Nanobody mutations at an interface with TusB

The target is Protein TusB from Candidatus Erwinia haradaeae: MLHTISRSPFYCDFPAILRLMSAGDDVLLLEDGVLSAIQGAETLKGLLNIMISLYILKEDLIARGLLIYISPQAQVISYDGFIELKIQHAQQISW

The starting nanobody, numbered sequentially along the chain: QVQLVESGGGLVQPGRSLRLSCAASGYRIGLFSSAWYRQAPGKQRELVASIDSLGVINYADSVKGRFTISRDNGKNTVYLQMNSLKPEDTAVYYCNVGNGKYWGQGTQVTVSS

Here is the predicted structure of the unmutated complex.
């Protein structure tokens, strides 16, 4: 399953979102959702404690000046990579 | 459907070179991370080299300066050039693409006199 998170962790119930994820899911952070993967953040710890694949949209990091602050444990991908993730997943949830 | 075809393994003498290839279909390798892992008998599988979607490359210390990972997006193929091979490099080498999702079946590399 692909989860897309576009909302800032400061404006959503992030723990509730995490409880709906399963091991082996793909998680893509985009728009303000990229704030959840800043190195040292509690939201990042929550994501990494689940056996999921974590992706972050490069364009949204660059737009916010955040590229250098992102944990190396997350995979930064292009918009083309985002399209490929959507093609590979039959079930998707947007948060 | 994702398919991986690994090639290039074999038996070689110390000091020689091999080039491993992993050709993918049904999956665009340049959009995600690709890596080579190896597993020697009685040991755990270890990362050898990786290249991510931004082109950032990492190597295991034991292979730095001798091995080179590369990627040809036009051929949808990731490579491992292995120079100055040592008996300690003897292992099954596995291609891993899609950020850990897809694994090749492995190709044997044996470095022996």
């Amino acid at each position: 399953m692909l989860h897309t998170i576009s909302r800032s962790p400061f404006y959503c119930d992030f723990p509730a979102i995490l409880r709906l994820m399963s091991a082996g899911d793909d998680v893509l952070l985009l728009e303000d959702g990229v704030l959840s993967a800043i190195q040292g953040a509690e939201t990042l710890k929550g994501l990494l404690n689940i056996m999921i694949s974590l992706y972050i949209l490069k364009e949204d990091l660059i737009a916010r000046g955040l590229l250098i602050y992102i944990s190396p444990q997350a995979q930064v991908i292009s918009y083309d990579g985002f399209i490929e993730l959507k093609i590979q997943h039959a079930q998707q949830i947007s948060w | 459907q994702v398919q991986l075809v690994e090639s290039g393994g074999g038996l070689v003498q110390p000091g020689r070179s091999l080039r491993l290839s992993c050709a993918a279909s049904g999956y665009r390798i340049g959009l995600f991370s690709s890596a080579w892992y190896r597993q020697a008998p009685g040991k755990q599988r270890e990362l050898v080299a990786s290249i991510d979607s931004l082109g950032v490359i990492n190597y295991a210390d034991s292979v730095k300066g001798r091995f080179t990972i590369s990627r040809d997006n036009g051929k949808n193929t990731v490579y491992l050039q292995m120079n100055s091979l040592k008996p300690e490099d003897t292992a099954v080498y596995y291609c891993n693409v899609g950020n850990g999702k897809y694994w090749g079946q492995g190709t044997q590399v044996t470095v022996s006199s």

All structures and binding changes here are computed predictions, and none has been measured.

Q: What does Y27D, in the binder's CDR1, do to the starting design?

A: It is predicted to weaken binding. The tyrosine lies against Q88 on a target helix, and with aspartate the model cannot place the binder reliably. Losing the ring and adding a negative charge near the target's E84 may both contribute.

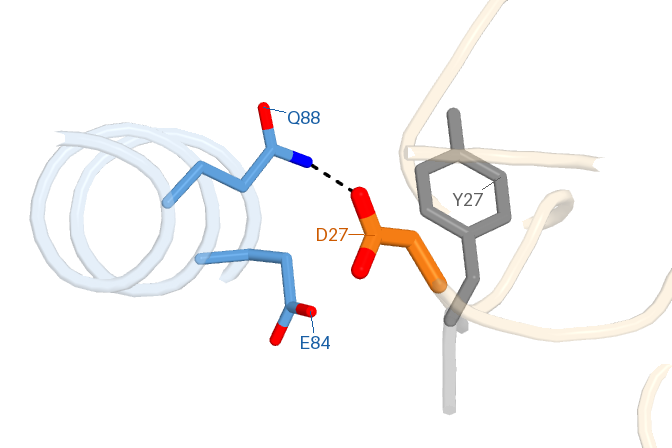
Y27D near target E84 and Q88, with the old side chain gray, the new one orange and target residues blue. Dashes in these pictures mark polar contacts in a single prediction; some don't hold up in repeat predictions, and the text doesn't count them.

Q: How does S33A, also in CDR1, fare?

A: This mutant ranks higher and becomes the best design so far. Serine hydrogen-bonds to Q75 on a target strand, and alanine bonds to the same residue through its backbone. The hydroxyl thus seems dispensable, and a small nonpolar side chain may sit more easily here.

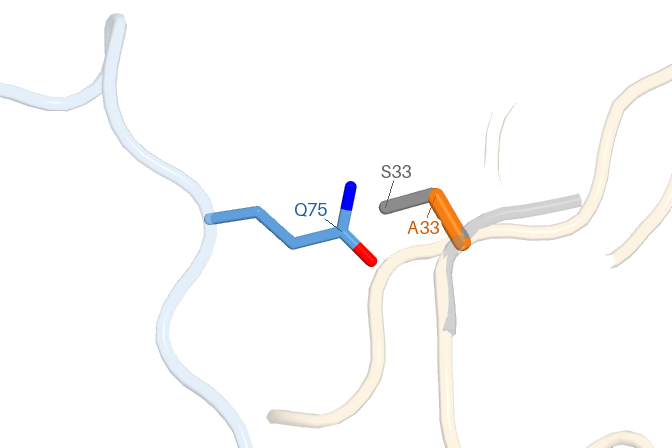
S33A beside target Q75.

Q: With A33 in place, what follows from S53L in CDR2?

A: It is expected to hurt badly. Serine hydrogen-bonds to the backbone of the target's V76, whereas the leucine mutant has no dependable binding position. Leucine lacks a hydroxyl and is probably too bulky to lie so close to the strand.

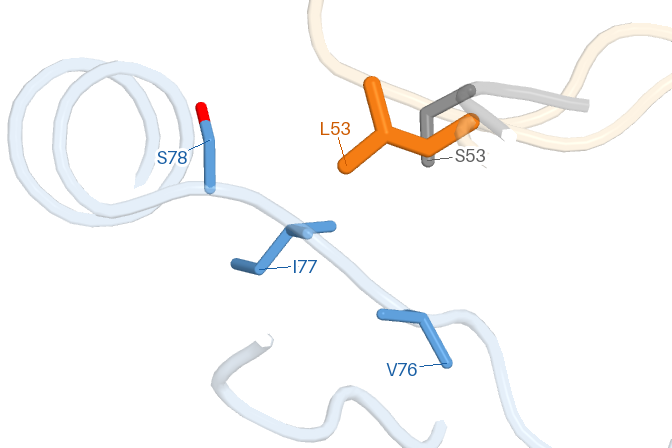
S53L with target V76, I77 and S78.

Q: What is the effect of F32Y in CDR1?

A: Binding is less likely, by the model. F32 nestles between the target's strand residues Y55, Q75 and I77 and its helix residues G81, E84 and L85. Tyrosine adds only a hydroxyl, yet the complex becomes uncertain, suggesting that this largely nonpolar pocket has no room or partner for it.

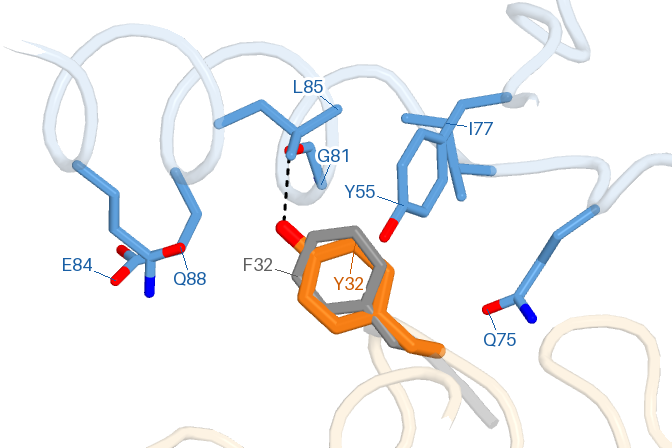
F32Y among target Y55, Q75, I77, G81, E84, L85 and Q88.

Q: How does L31I, next door in CDR1, compare?

A: It ranks far lower. Leucine rests on the target helix at D80, G81 and E84, and no trustworthy complex emerges with isoleucine. The two are equal in size and similarly hydrophobic, so shape is the likely cause: isoleucine branches close to the backbone and may fit poorly against the helix.

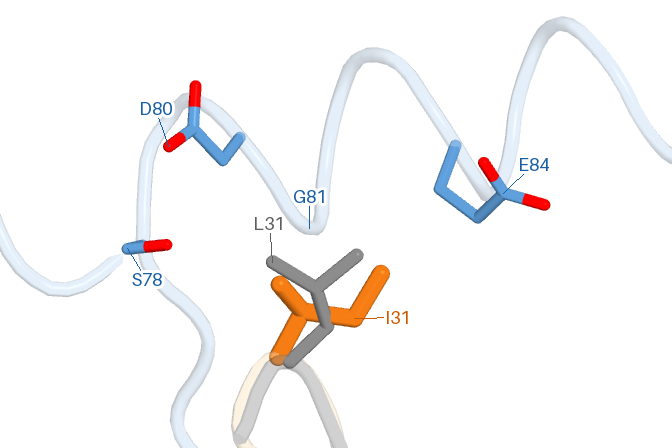
L31I with target S78, D80, G81 and E84.

Q: What happens with F32T in CDR1?

A: The model predicts much weaker binding and cannot settle on an arrangement. Threonine is too short to span the gap from the target's Y55 to L85 as phenylalanine does, so it presumably leaves the pocket largely empty.

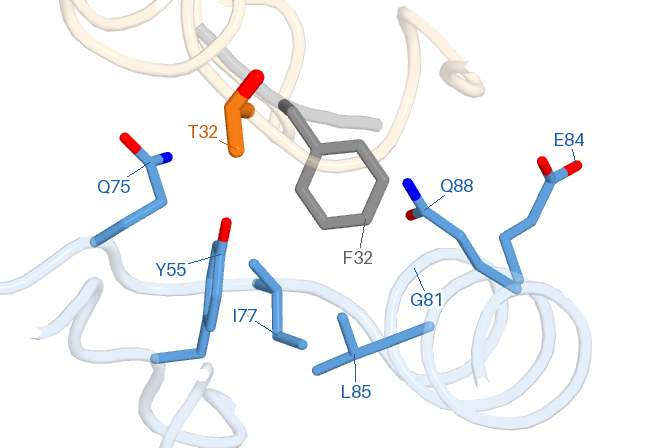
F32T among target Y55, Q75, I77, G81, E84, L85 and Q88.

Q: What does N99D do in CDR3?

A: The mutation is expected to hurt. Asparagine hydrogen-bonds to the target's Y55 and Q75 and leans on Q75, while the aspartate mutant's placement is unreliable. Aspartate has nearly the same shape but is charged and cannot donate a side-chain hydrogen bond, and either difference could matter here.

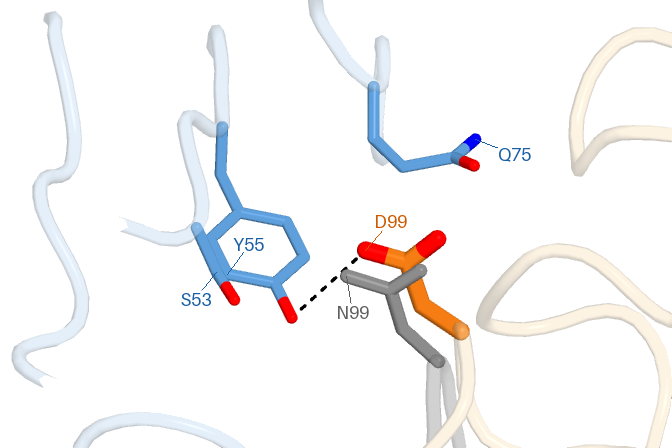
N99D with target S53, Y55 and Q75.

Q: How does R28N+F32H+L54V, spanning CDR1 and CDR2, perform?

A: This mutant is far less likely to bind, by the model. Beforehand, R28 forms a salt bridge with the target's D80, F32 fills its pocket and L54 touches the target's V76. Afterward, no clear complex is predicted. Polar histidine in the pocket is a plausible cause, but the three effects cannot be separated.

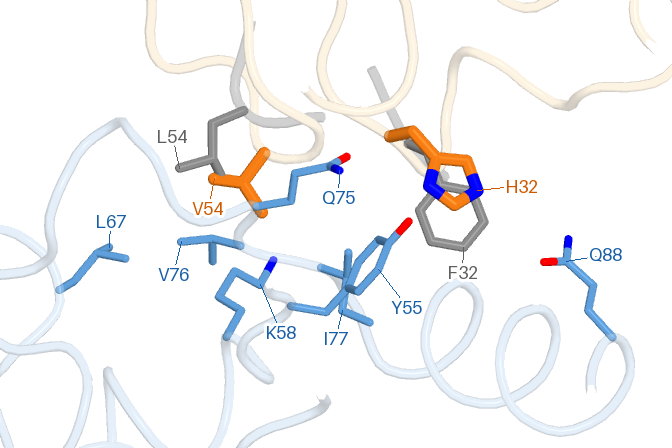
F32H and L54V with target Y55, K58, L67, Q75, V76, I77 and Q88.

Q: What about G26N+S53T+G98S, with one mutation in each CDR?

A: The combination is predicted to strengthen binding greatly and becomes the best design so far. Neither glycine has a lasting target contact. Now N26 bonds through its backbone to the target's Q88, and S98 hydrogen-bonds to the target's Y55 and Q75. T53 keeps serine's bond to the target's V76 backbone and, with its extra methyl group, also presses against V76.

Other contacts shift too. Binder Y27 settles on target E84 and Q88, and binder R28 trades its D80 salt bridge for a backbone bond to E84. Binder L31 leaves target E84, and binder L54 leaves target V76. Replacing glycines may also steady the loops, but no single mutation can be given the credit.

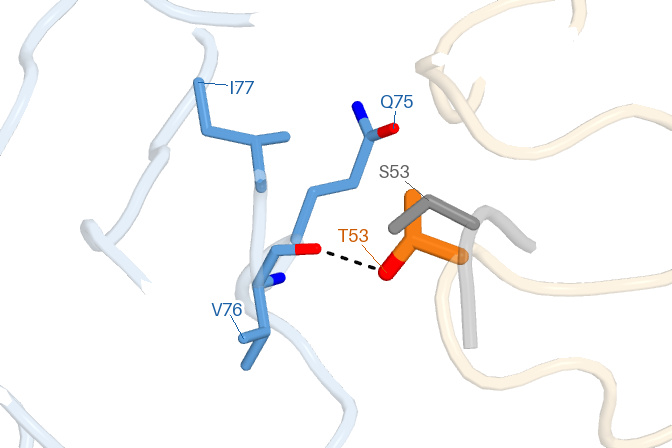
S53T with target Q75, V76 and I77.

Q: On this new background, what does Y27P do in CDR1?

A: It ranks lower. Tyrosine covers the target's E84 and Q88, while proline makes no persistent contact. Binder N26 loses its backbone bond to Q88, and binder R28 loses its hold on E84. New hydrogen bonds, from binder N26 to E84 and binder Y102 to Q88, apparently do not compensate. Proline removes the aromatic ring and probably reshapes the loop as well.

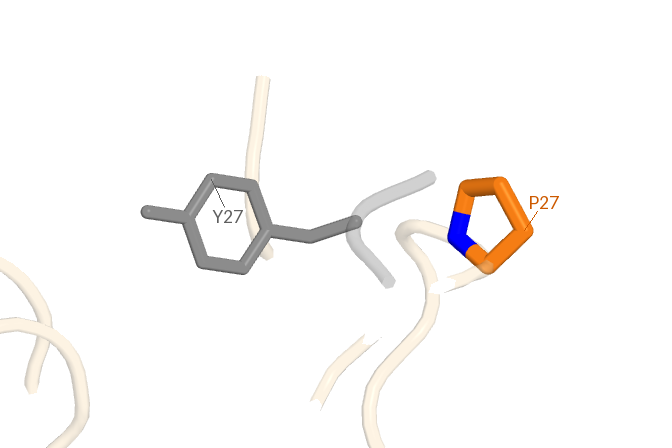
Y27P with the old binder laid onto the new pose and no target residue close enough to draw.

Q: What comes of F32V+A33Y+T53M, in CDR1 and CDR2?

A: It is expected to hurt severely, and the binder's position becomes uncertain. The mutations replace the ring in the pocket, the alanine against target Q75 and the threonine bonded to target V76. Valine may underfill the pocket while tyrosine and methionine crowd the strand, though their separate shares are unknown.

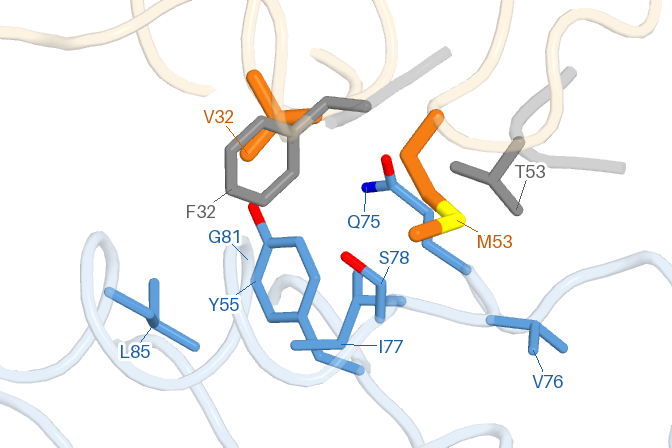
F32V and T53M with target Y55, Q75, V76, I77, S78, G81 and L85.

Q: How does S98T in CDR3 fare?

A: Predicted binding weakens. Serine hydrogen-bonds to the target's Y55 and Q75, but threonine only grazes the target's Q88. Binder N26 and Y27 lose contacts with the target helix, while binder L54 gains a contact with target V76 and binder N99 a bond to Q75. Threonine retains a hydroxyl, so its branching may be what disturbs the fit.

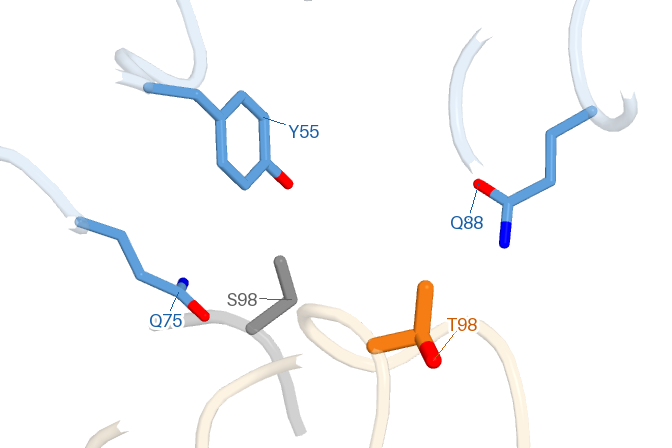
S98T with target Y55, Q75 and Q88.

Q: What is the result of R28Y+F32Y+K101L, in CDR1 and CDR3?

A: This mutant ranks much lower, with no convincing complex. In the best design so far, R28 lies against and bonds to the target's E84, and F32 occupies the pocket. K101 forms a salt bridge with the target's D26 and bonds to its G24 backbone, neither of which a leucine side chain can do. F32Y is already unfavorable alone, and removing two positive charges near acidic residues may add to the loss.

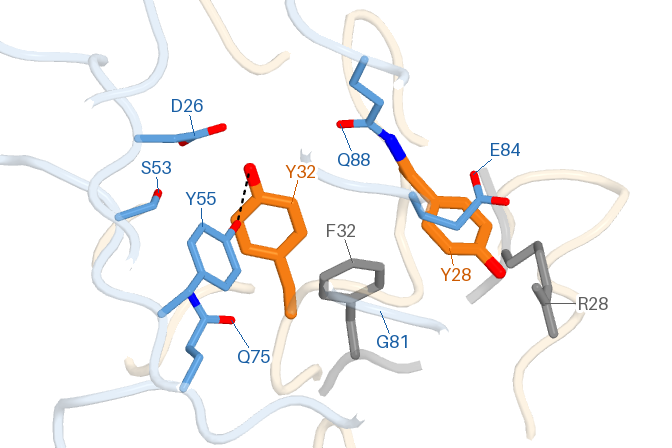
F32Y and R28Y with target D26, S53, Y55, Q75, G81, E84 and Q88.

Q: And L31P+S98T+K101R, in the same two loops?

A: It is less likely to bind, by the model. P31 keeps leucine's contacts with the target's D80 and G81. R101 preserves the salt bridge to target D26 but not the bond to G24. T98 rests on target Y55 without serine's hydrogen bonds. Binder A33 loses its backbone bond to target Q75, and the side-chain contact with target V76 passes from binder T53 to L54. Since S98T ranks lower alone, the other two mutations may or may not be harmful.

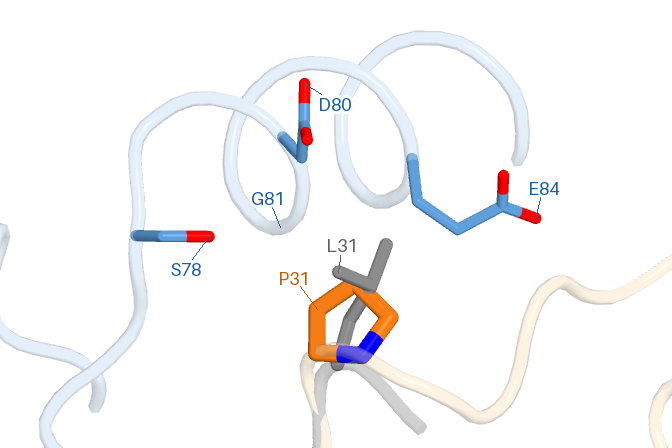
L31P with target S78, D80, G81 and E84.

Q: What does V56I do in CDR2?

A: The ranking is essentially unchanged, and the mutation is not kept. Neither valine nor isoleucine stays in touch with the target, so the extra carbon seems to have nothing to act on.

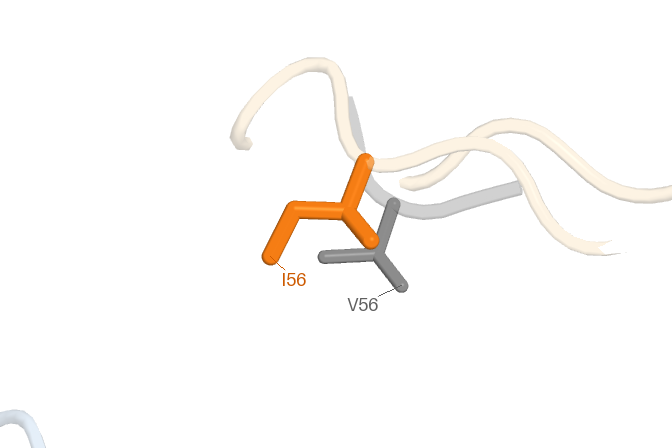
V56I, with no target residue close enough to draw.

Q: What is the effect of S98D in CDR3?

A: It is predicted to strengthen binding and is kept. Aspartate retains the hydrogen bonds to the target's Y55 and Q75 and also lies against Y55. Binder K101 gains a bond to Y55 while losing the one to target G24, and binder N99 no longer leans on Q75. A carboxylate is a good hydrogen-bond acceptor, which may suit the target's hydroxyl and amide from this position.

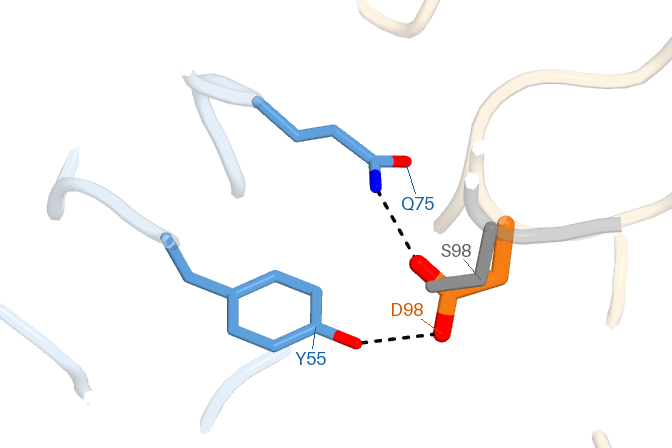
S98D with target Y55 and Q75.

The best design overall carries G26N+S33A+S53T+G98D. It ranks far higher than the start, and its interface is predicted with confidence: QVQLVESGGGLVQPGRSLRLSCAASNYRIGLFASAWYRQAPGKQRELVASIDTLGVINYADSVKGRFTISRDNGKNTVYLQMNSLKPEDTAVYYCNVDNGKYWGQGTQVTVSS

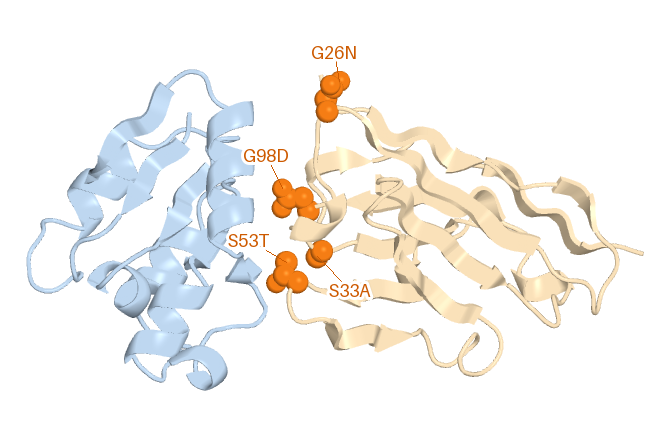
The final complex, with the target pale blue, the binder pale orange and side chains that differ from the start as orange spheres.

For this target, the predictions favor phenylalanine at binder position 32, filling the pocket between the target's strands and helix. Along that helix they favor leucine at binder 31 against D80 and G81, and tyrosine at 27 against E84 and Q88, flanked by backbone bonds from binder N26 and R28. Beside the target's Q75 and V76 they favor small side chains: alanine at binder 33 and a hydroxyl at 53, which is threonine in the best design. In CDR3 they favor aspartate at 98 to bond with the target's Y55 and Q75, and a positive charge at 101 opposite the target's D26. The predictions argue against smaller or more polar residues at binder 32, bulk at 53, branching near the backbone at 31 or 98, aspartate or proline at 27, and aspartate at 99.